Minibinder design against an Alcaligenaceae response regulator

A leucine on a β-strand lies at the heart of the site on this target, a two-component system response regulator from Alcaligenaceae (possibly one domain of it). The starting design, an 83-residue minibinder, touched that leucine with two helices and spread onto neighbouring helices and loops. All structures and binding changes here were computed, not measured.

Target: MFMDRDSAYYSAYSILVVEDDAALAGNVLTALTLEGFLVDAAYDGNMAIHALAERKFDLLVLDIGLPGKDGYQVLTHLRETLRSEVPVILLTARGSLEDKKTGFTVGADDYLTKPFALEELVYRIKALLRRADSTPGFWVELSHGALRMSIRNQQVWIDGREVHLPKKGMLILELLLTHPGRLISRESLERALWRDEVPNSDALRSQVHILRRTLAAHGYTGIETVSGSGWRLSDTK

Starting design: DKDYFEFKGFSIPRSQERVFERVYEHLKEKYKEYREDPSEFNKFKLQLAQLFFIVFLRRNGLSEEDAKKLVKEILEEIEKELQ

Modelled complex:
């Protein structure tokens, strides 16, 4: 199993890949699918323009060297005709400084030279999506008392002040916030954090302890331990 | 129970309900595109949509065998809807 909790979080994001090289397109689409993205593809600039006019995407991976309308023409259409600010990563066979300057001038957000590591593309996609994610009405915010969480943005606030949590703390908090007051069992939390690879019998208690201390330092004390059973959010500030 | 919803005999966490809905609609969309234009490219995109759904179901507790079976059932349902 290659999809983790972060990949599941990103699986609501849709990516259009515009690439006329079928082998490269296939490799990219497969890698992005396994990382938890919904993918679609176009193999030329006209197909890409058509798809962008009909559907919304959260990010575009765009080869410059397309037949017909090239990637710069697609990007110009996206920014000037469609008035879209969707993040764009340009792919190119050449990495000259002049090519990168041209791409950024036309409105690209990042630039990647072929050949590239698929892992590097995935990292750049995730970074751009994190920065571009500004659609609160699309994503549900979870809350309980003074505590608020944006799943899409991976942000937590207590009384309007942002609190930074480690990845495992975020996952625990998400489960607890899904149904405030409901007991969440050890097994459910362990499955969410580690699936089949729980490190040891104290690992979960350690993570909950860290989370509780971090939240308490910012004034939130709502995590209740129910001895022998699990954890829940109680009615508190 | 209330932090889960049921789909074809399987329990899926409510926190994943929005993702489930998007994955389902994506599969339906790729199937529709393939039926309207059965190119190799559209076939490949449909196969990826199925793969994603299988991976999603496995992360939510289904065995690989059950996930594949469920996705096949979903495709059969989609086919009936589009006839």
């Amino acid at each position: 199993m290659f999809m983790d909790r972060d990949s599941a979080y990103y699986s609501a994001y849709s990516i259009l890949v515009v690439e006329d090289d079928a082998a490269l397109a296939g490799n990219v689409l497969t890698a992005l699918t396994l990382e938890g993205f919904l993918v679609d593809a176009a193999y030329d600039g006209n197909m890409a323009i058509h798809a962008l006019a009909e559907r919304k995407f959260d990010l575009l991976v765009l080869d410059i060297g397309l037949p017909g309308k090239d990637g710069y023409q697609v990007l110009t259409h996206l920014r000037e005709t469609l008035r879209s600010e969707v993040p764009v990563i340009l792919l190119t066979a050449r990495g000259s400084l002049e090519d990168k300057k041209t791409g950024f001038t036309v409105g690209a957000d990042d630039y990647l030279t072929k050949p590239f590591a698929l892992e590097e593309l995935v990292y750049r996609i995730k970074a751009l999506l994190r920065r571009a994610d500004s659609t609160p009405g699309f994503w549900v915010e979870l809350s309980h008392g003074a505590l608020r969480m944006s799943i899409r943005n991976q942000q937590v606030w207590i009384d309007g002040r942002e609190v930074h949590l480690p990845k495992k703390g975020m996952l625990i908090l998400e489960l607890l916030l899904t149904h405030p007051g409901r007991l969440i069992s050890r097994e459910s939390l362990e499955r969410a954090l580690w699936r089949d690879e729980v490190p040891n019998s104290d690992a979960l208690r350690s993570q909950v302890h860290i989370l509780r201390r971090t939240l308490a330092a910012h004034g939130y004390t709502g995590i209740e331990t129910v001895s022998g059973s699990g954890w829940r959010l109680s009615d508190t500030k | 129970d209330k932090d889960y919803f049921e789909f074809k005999g399987f329990s899926i966490p409510r926190s994943q309900e929005r993702v489930f809905e998007r994955v389902y609609e994506h599969l339906k969309e790729k199937y529709k595109e393939y039926r309207e234009d059965p190119s190799e490219f559209n076939k490949f995109k449909l196969q990826l949509a199925q793969l994603f759904f299988i991976v999603f179901l496995r992360r939510n507790g289904l065995s690989e065998e059950d996930a594949k079976k469920l996705v096949k059932e979903i495709l059969e349902e989609i086919e009936k809807e589009l006839q």

Each trial edited the running best. Residues belong to the binder unless marked as the target's.

Trial 1. In D3N+E29K, loop residue D3 had no steady contact, while E29 on helix 1 formed a salt bridge with target R55. The pair was predicted to impair binding greatly, and no reliable pose emerged. Lysine probably turned an attraction to that arginine into repulsion.

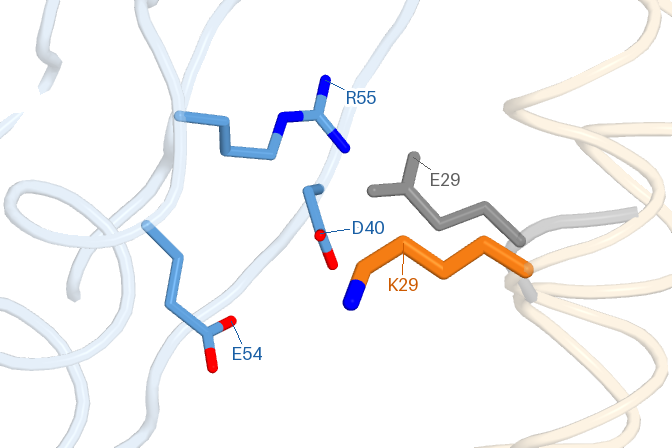
E29K near target D40, E54 and R55, with the old side chain gray, the new one orange and target residues blue. These views use one predicted model apiece and draw its polar contacts as dashes; the description keeps to bonds found in a majority of the models.

Trial 2. E29N+F41L+V55I replaced the same glutamate and two helix 2 residues: F41, which lay against target A41 and Y43, and V55, which had no lasting contact. This came out ahead in the prediction and became the running best. In a shifted pose, N29 only grazed target R55, L41 kept target Y43, and I55 reached target Y9. R22 gained a hydrogen bond to the target S11 backbone, and R59 a salt bridge to target D6. Isoleucine's extra carbon may have helped, but no edit was tested alone.

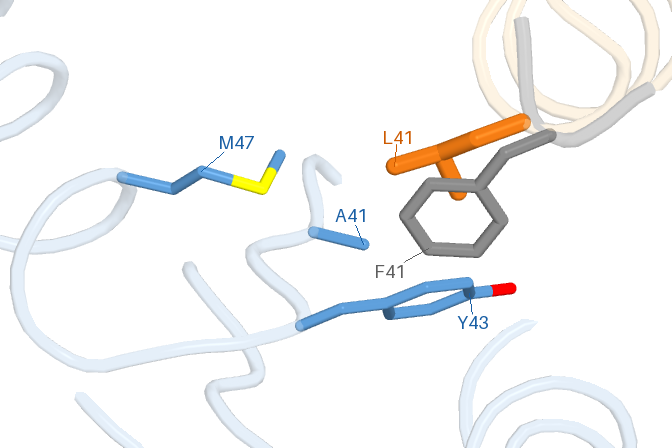
F41L beside target A41, Y43 and M47.

Trial 3. R22K+F52R edited both helices. R22 hydrogen-bonded to the backbone of target S11 and A12 and paired with target D58; F52 covered target Y9, A12, T33 and G36 through L38. The variant was predicted to improve binding and was carried forward. K22 kept the S11 bond, while R52 lay along target Y9, G36 and L38 and hydrogen-bonded to the G36 backbone. I55 gained target L34, though the salt bridges to target D58 and D6 went. Arginine plausibly suited this spot by combining a greasy stem with a tip that can bond to exposed backbone.

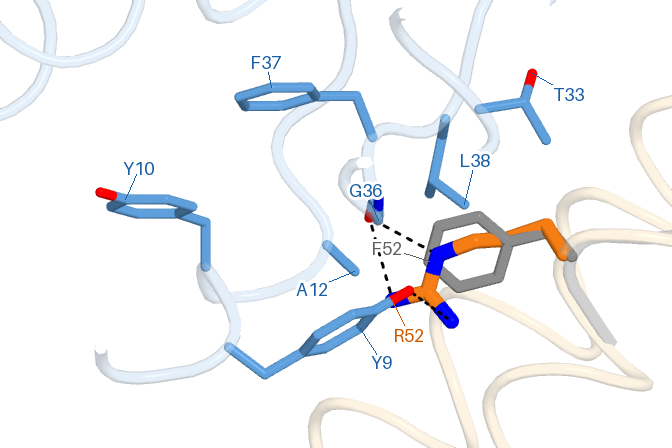
F52R among target Y9, A12, T33, G36 and L38.

Trial 4. V19Q+K22L+H26R altered helix 1, where V19 brushed target S11 and A12, K22 bonded to the S11 backbone, and H26 rested on target L38. It fell far behind in the prediction, with no credible pose. Leucine cannot make lysine's hydrogen bond, and R26 may have been repelled by target R55.

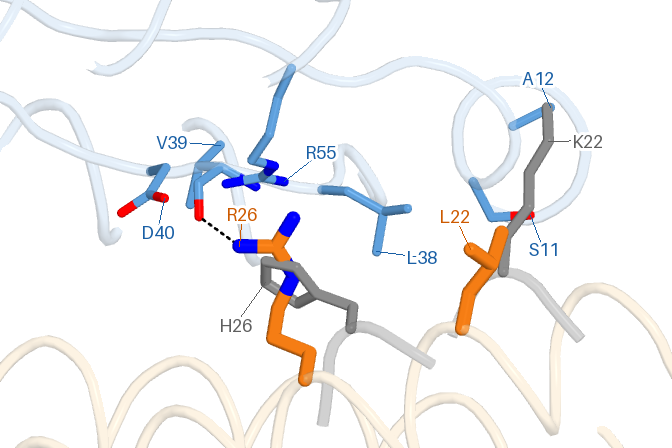
H26R and K22L near target S11, A12, L38 and R55.

Trial 5. L48S+L51T+I55Y changed the hydrophobic face of helix 2. L48 touched target L29, T33 and V39, L51 touched target T33, and I55 touched target Y9 and L34. Binding was predicted to be severely impaired, and placement became uncertain. Small polar side chains probably covered this greasy patch poorly.

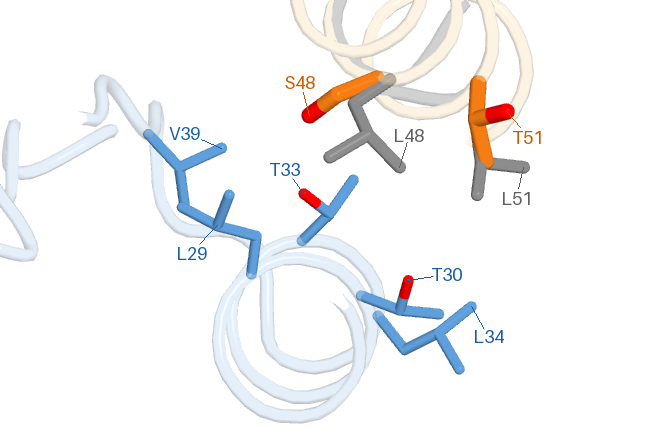
L48S and L51T, overlaid on the earlier pose, near target L29, T33, L34 and V39.

Trial 6. L41H+R59L targeted opposite ends of helix 2, where L41 met target Y43 and R59 met target Y9. The prediction put it far behind and gave no dependable pose. Either tyrosine contact may have mattered, as might arginine's charge near target D6.

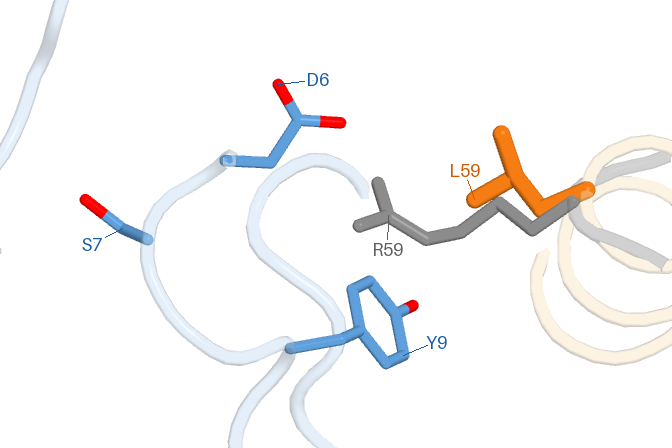
R59L, overlaid on the earlier pose, beside target D6, S7 and Y9.

Trial 7. K45L+R52P replaced the lysine paired with target D40 and the arginine bonded to the target G36 backbone. A large impairment of binding was predicted. The binder moved, L45 hardly reached target L29, and P52 touched target T33 and L38; K22 lost its hydrogen bond. Both polar links were gone, and proline probably strained the helix.

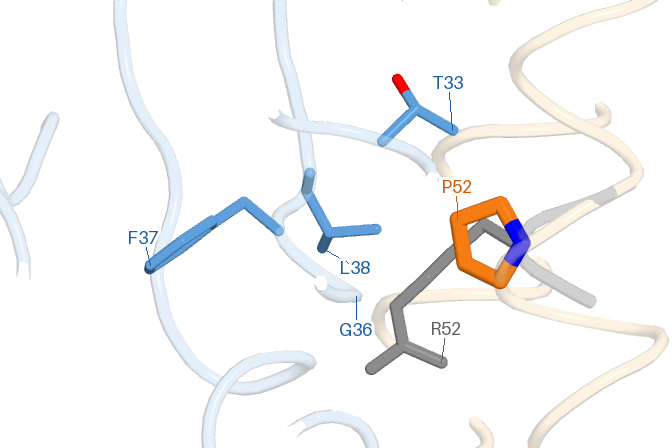
R52P near target T33, G36 and L38, with the old binder overlaid on the new pose.

Trial 8. H26F+I55F put phenylalanines where histidine touched target L38 and isoleucine touched target Y9 and L34. The design came out far behind in the prediction. F26 added target V39, but F55 kept only target Y9, and L48 lost V39. The rings may have fitted poorly, though these modest changes hardly explain so large a drop.

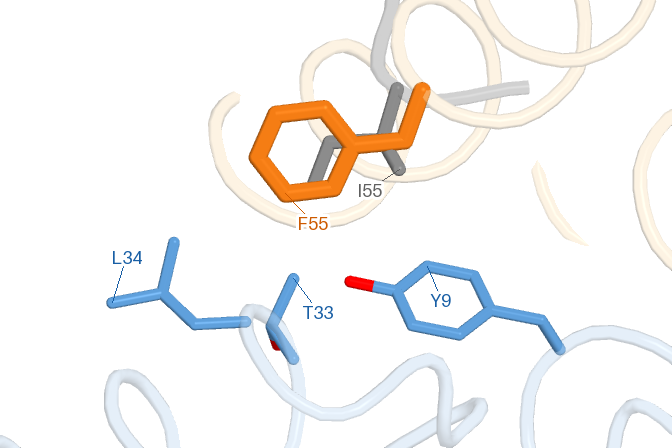
I55F beside target Y9, T33 and L34.

Trial 9. In V23D+R59H, the valine lay at the fringe of target A12 and L38, and the arginine against target Y9. These edits were predicted to impair binding sharply. The pose shifted, leaving H59 skimming target M3, D4 and S7. K22's hydrogen bond, I55's contact with target Y9 and a salt bridge from E33 to target R55 disappeared. A carboxylate beside target L38 may have been costly to shield from water.

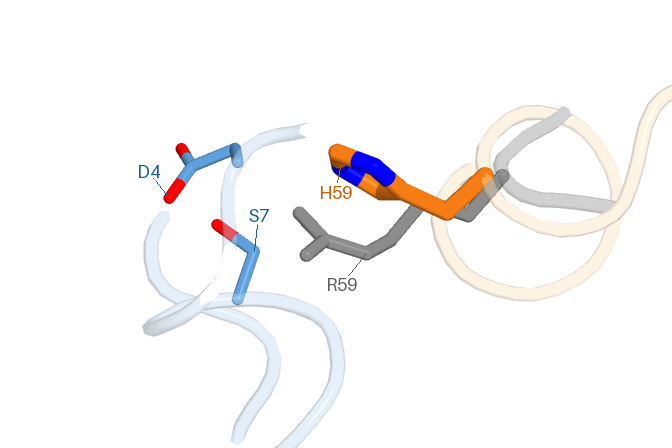
R59H near target D4 and S7, with the old binder overlaid on the new pose.

Trial 10. H26G+F44A removed the rings resting on target L38 and on target G26 and L29, respectively. It trailed far behind in the prediction, without a trustworthy pose. Both edits gave up packing surface, and glycine may also have loosened helix 1.

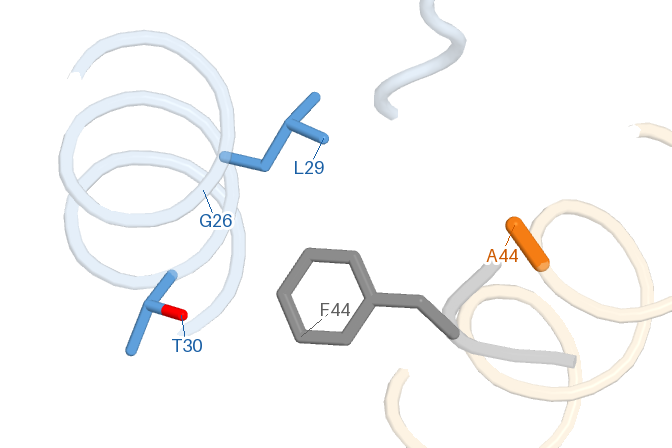
F44A facing target G26, L29 and T30.

Trial 11. N29S+K45E+R59I replaced residues touching target R55, D40 and Y9, in that order. The edits were predicted to impair binding heavily, and no convincing pose remained. Glutamate facing target D40 probably exchanged a salt bridge for repulsion.

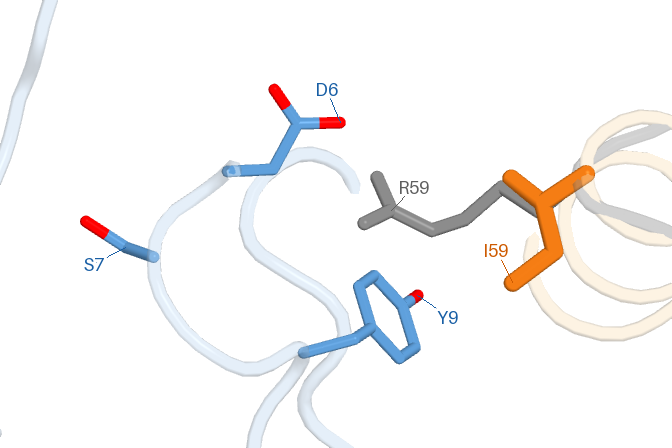
R59I, overlaid on the earlier pose, near target D6, S7 and Y9.

Trial 12. K30M+R52V changed K30, which paired with target D40 but sat near the like-charged target R55, and R52, which spanned target Y9, G36 and L38. The variant landed far behind in the prediction and could not be placed reliably. Valine lacks arginine's reach and hydrogen-bonding tip, although either edit could have been responsible.

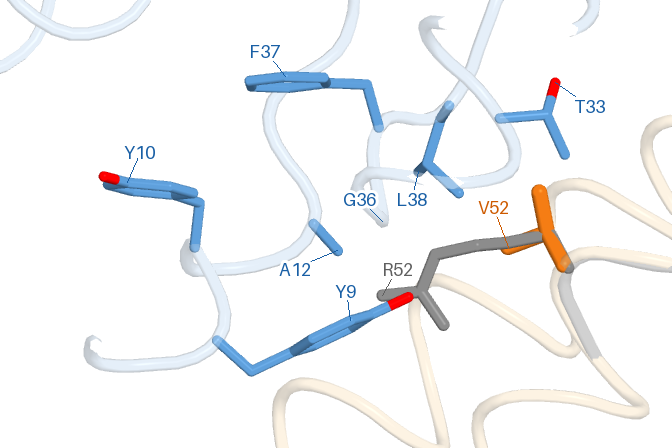
R52V, overlaid on the earlier pose, among target Y9, G36 and L38.

Trial 13. R52E+I55L reversed the charge next to the target G36 backbone and reshaped the side chain touching target Y9 and L34. Predicted binding was greatly impaired. In an altered pose, E52 touched target G36 and L38 without a hydrogen bond, and L55 just skirted target T33 and L34. K22 lost its hydrogen bond and R59 left target Y9. Glutamate cannot donate to a backbone carbonyl, which may explain part of the loss.

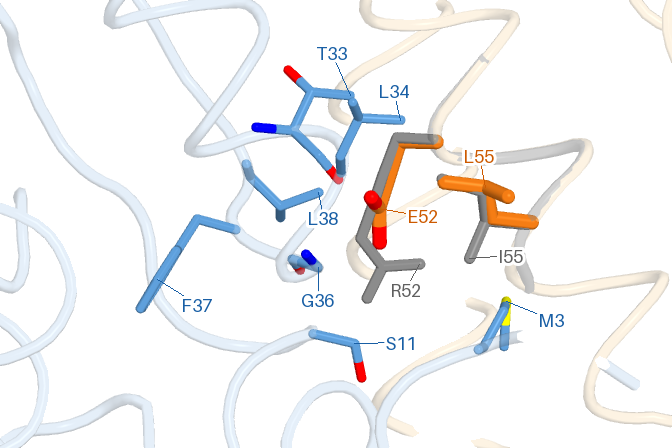
R52E and I55L near target T33, L34, G36 and L38, with the old binder overlaid on the new pose.

Trial 14. K30M+R52A again replaced the partner of target D40 and the arginine lying across target G36 and L38. It too came out far behind in the prediction, with no settled pose. Alanine presumably left bare a patch that phenylalanine and arginine had both covered.

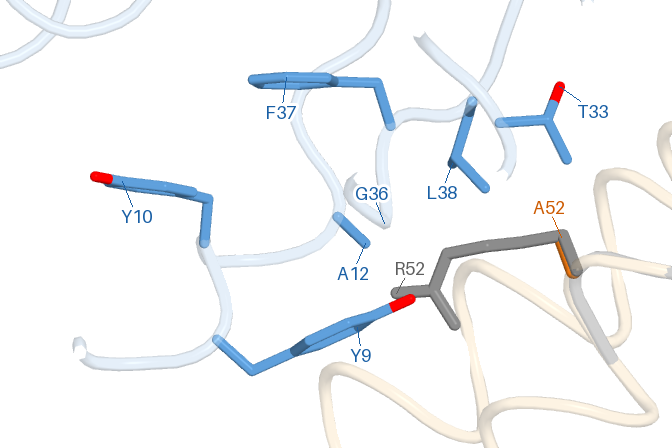
R52A, overlaid on the earlier pose, facing target Y9, G36 and L38.

Trial 15. K30R+L51F+I55M edited the lysine at target D40, the leucine on target T33 and the isoleucine between target Y9 and L34. The combination was predicted to impair binding. R30 kept both the salt bridge and the like-charge proximity, while F51 traded target T33 for L34. M55 retained both neighbours and added a hydrogen bond from its backbone to target Y9. The contacts offer no clear cause.

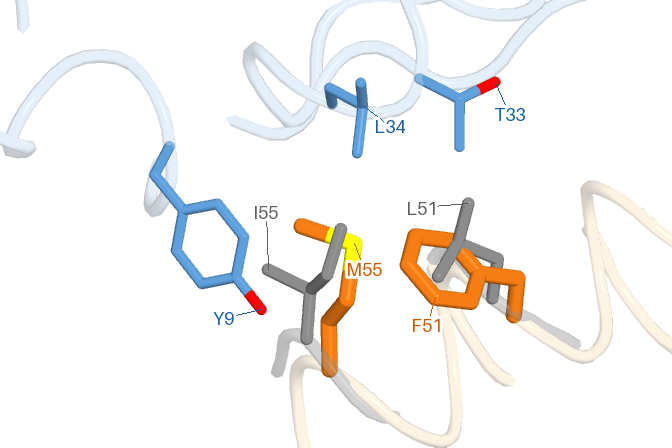
I55M and L51F beside target Y9, T33 and L34.

Trial 16. K30M+E33D changed two helix 1 residues with mixed surroundings: K30 paired with target D40 near target R55, while E33 paired with R55 near D40. The design came out ahead in the prediction and became the running best. M30 lay against target D40, D33 kept glutamate's interactions, H26 gained target V39, and I55 lost target L34. Relieving repulsion from target R55 may have outweighed the lost salt bridge. The result also suggested that the position 52 edits drove the losses in trials 12 and 14.

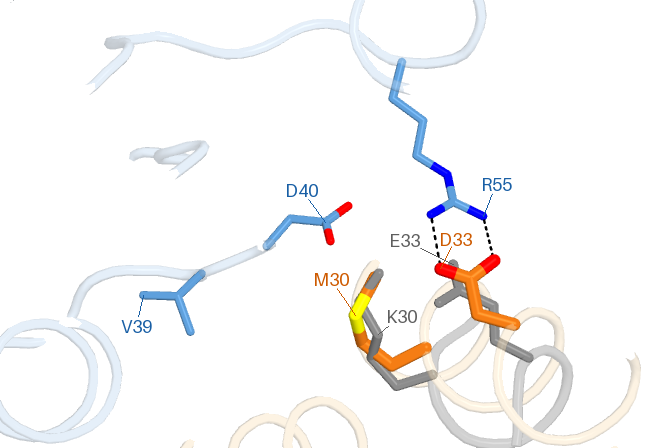
K30M and E33D near target V39, D40 and R55.

Trial 17. G9D+S11V changed a loop and a strand residue, neither in steady contact with the target. Predicted binding stayed about level, so the edits were not kept. The new side chains also stayed off the interface, which probably explains the indifference.

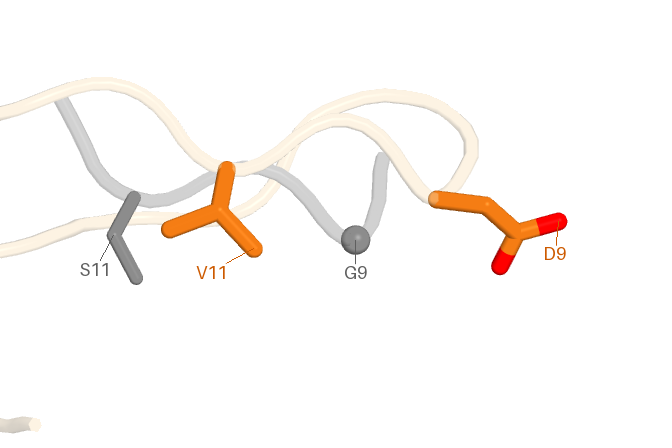
S11V and G9D, with no target residue close enough to draw.

Trial 18. F44Y+L48A edited the phenylalanine on target G26 and L29 and the leucine on target L29, T33 and V39. This pair came out behind in the prediction. Y44 made only glancing contact and A48 no longer reached target V39. L41 gained target A41 and A42, and K45 gained A41, but this apparently did not offset the thinner hydrophobic packing.

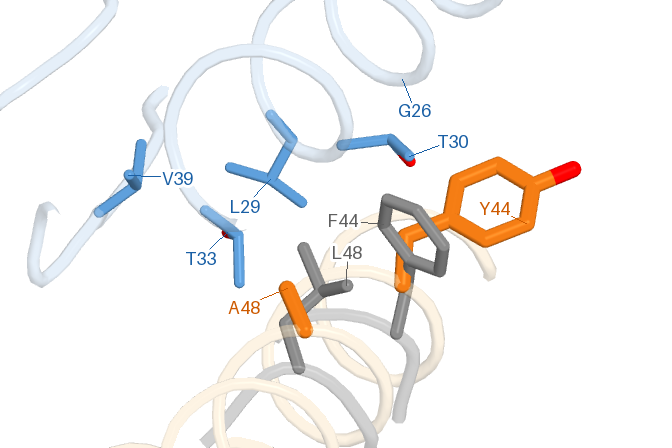
L48A and F44Y near target G26, L29, T33 and V39.

The overall best was the design from trial 16, carrying R22K+E29N+K30M+E33D+F41L+F52R+V55I. It came out far ahead of the start in the prediction, with a confidently modelled interface.

Final design: DKDYFEFKGFSIPRSQERVFEKVYEHLKNMYKDYREDPSELNKFKLQLAQLRFIIFLRRNGLSEEDAKKLVKEILEEIEKELQ

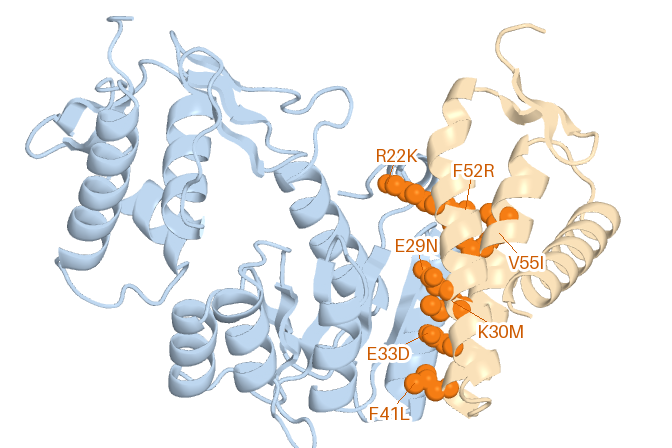
The final complex, with the target pale blue, the binder pale orange and side chains that differ from the start as orange spheres.

The predictions favored a hydrophobic helix 2 face bordered by polar contacts, though grouped edits leave individual preferences inferred. F44, L48 and L51 covered target G26, L29, T33 and V39, with L41 on target Y43. Position 52 did best with a long hydrogen-bond donor: the final arginine lay on target L38 and bonded to the backbone of target Y9 and G36. Target Y9 was best served by compact, branched I55 and long R59. On helix 1, K22 and H26 bonded to the backbone of target S11 and V39. The charged target pair D40 and R55 favored positive K45, acidic D33 and neutral residues at 29 and 30.

The predictions argued against short, acidic or proline residues at 52, aromatic rings at 55, shrinking 44 or 48, replacing H26 or R59, and putting a positive charge at 29 or a negative one at 23 or 45.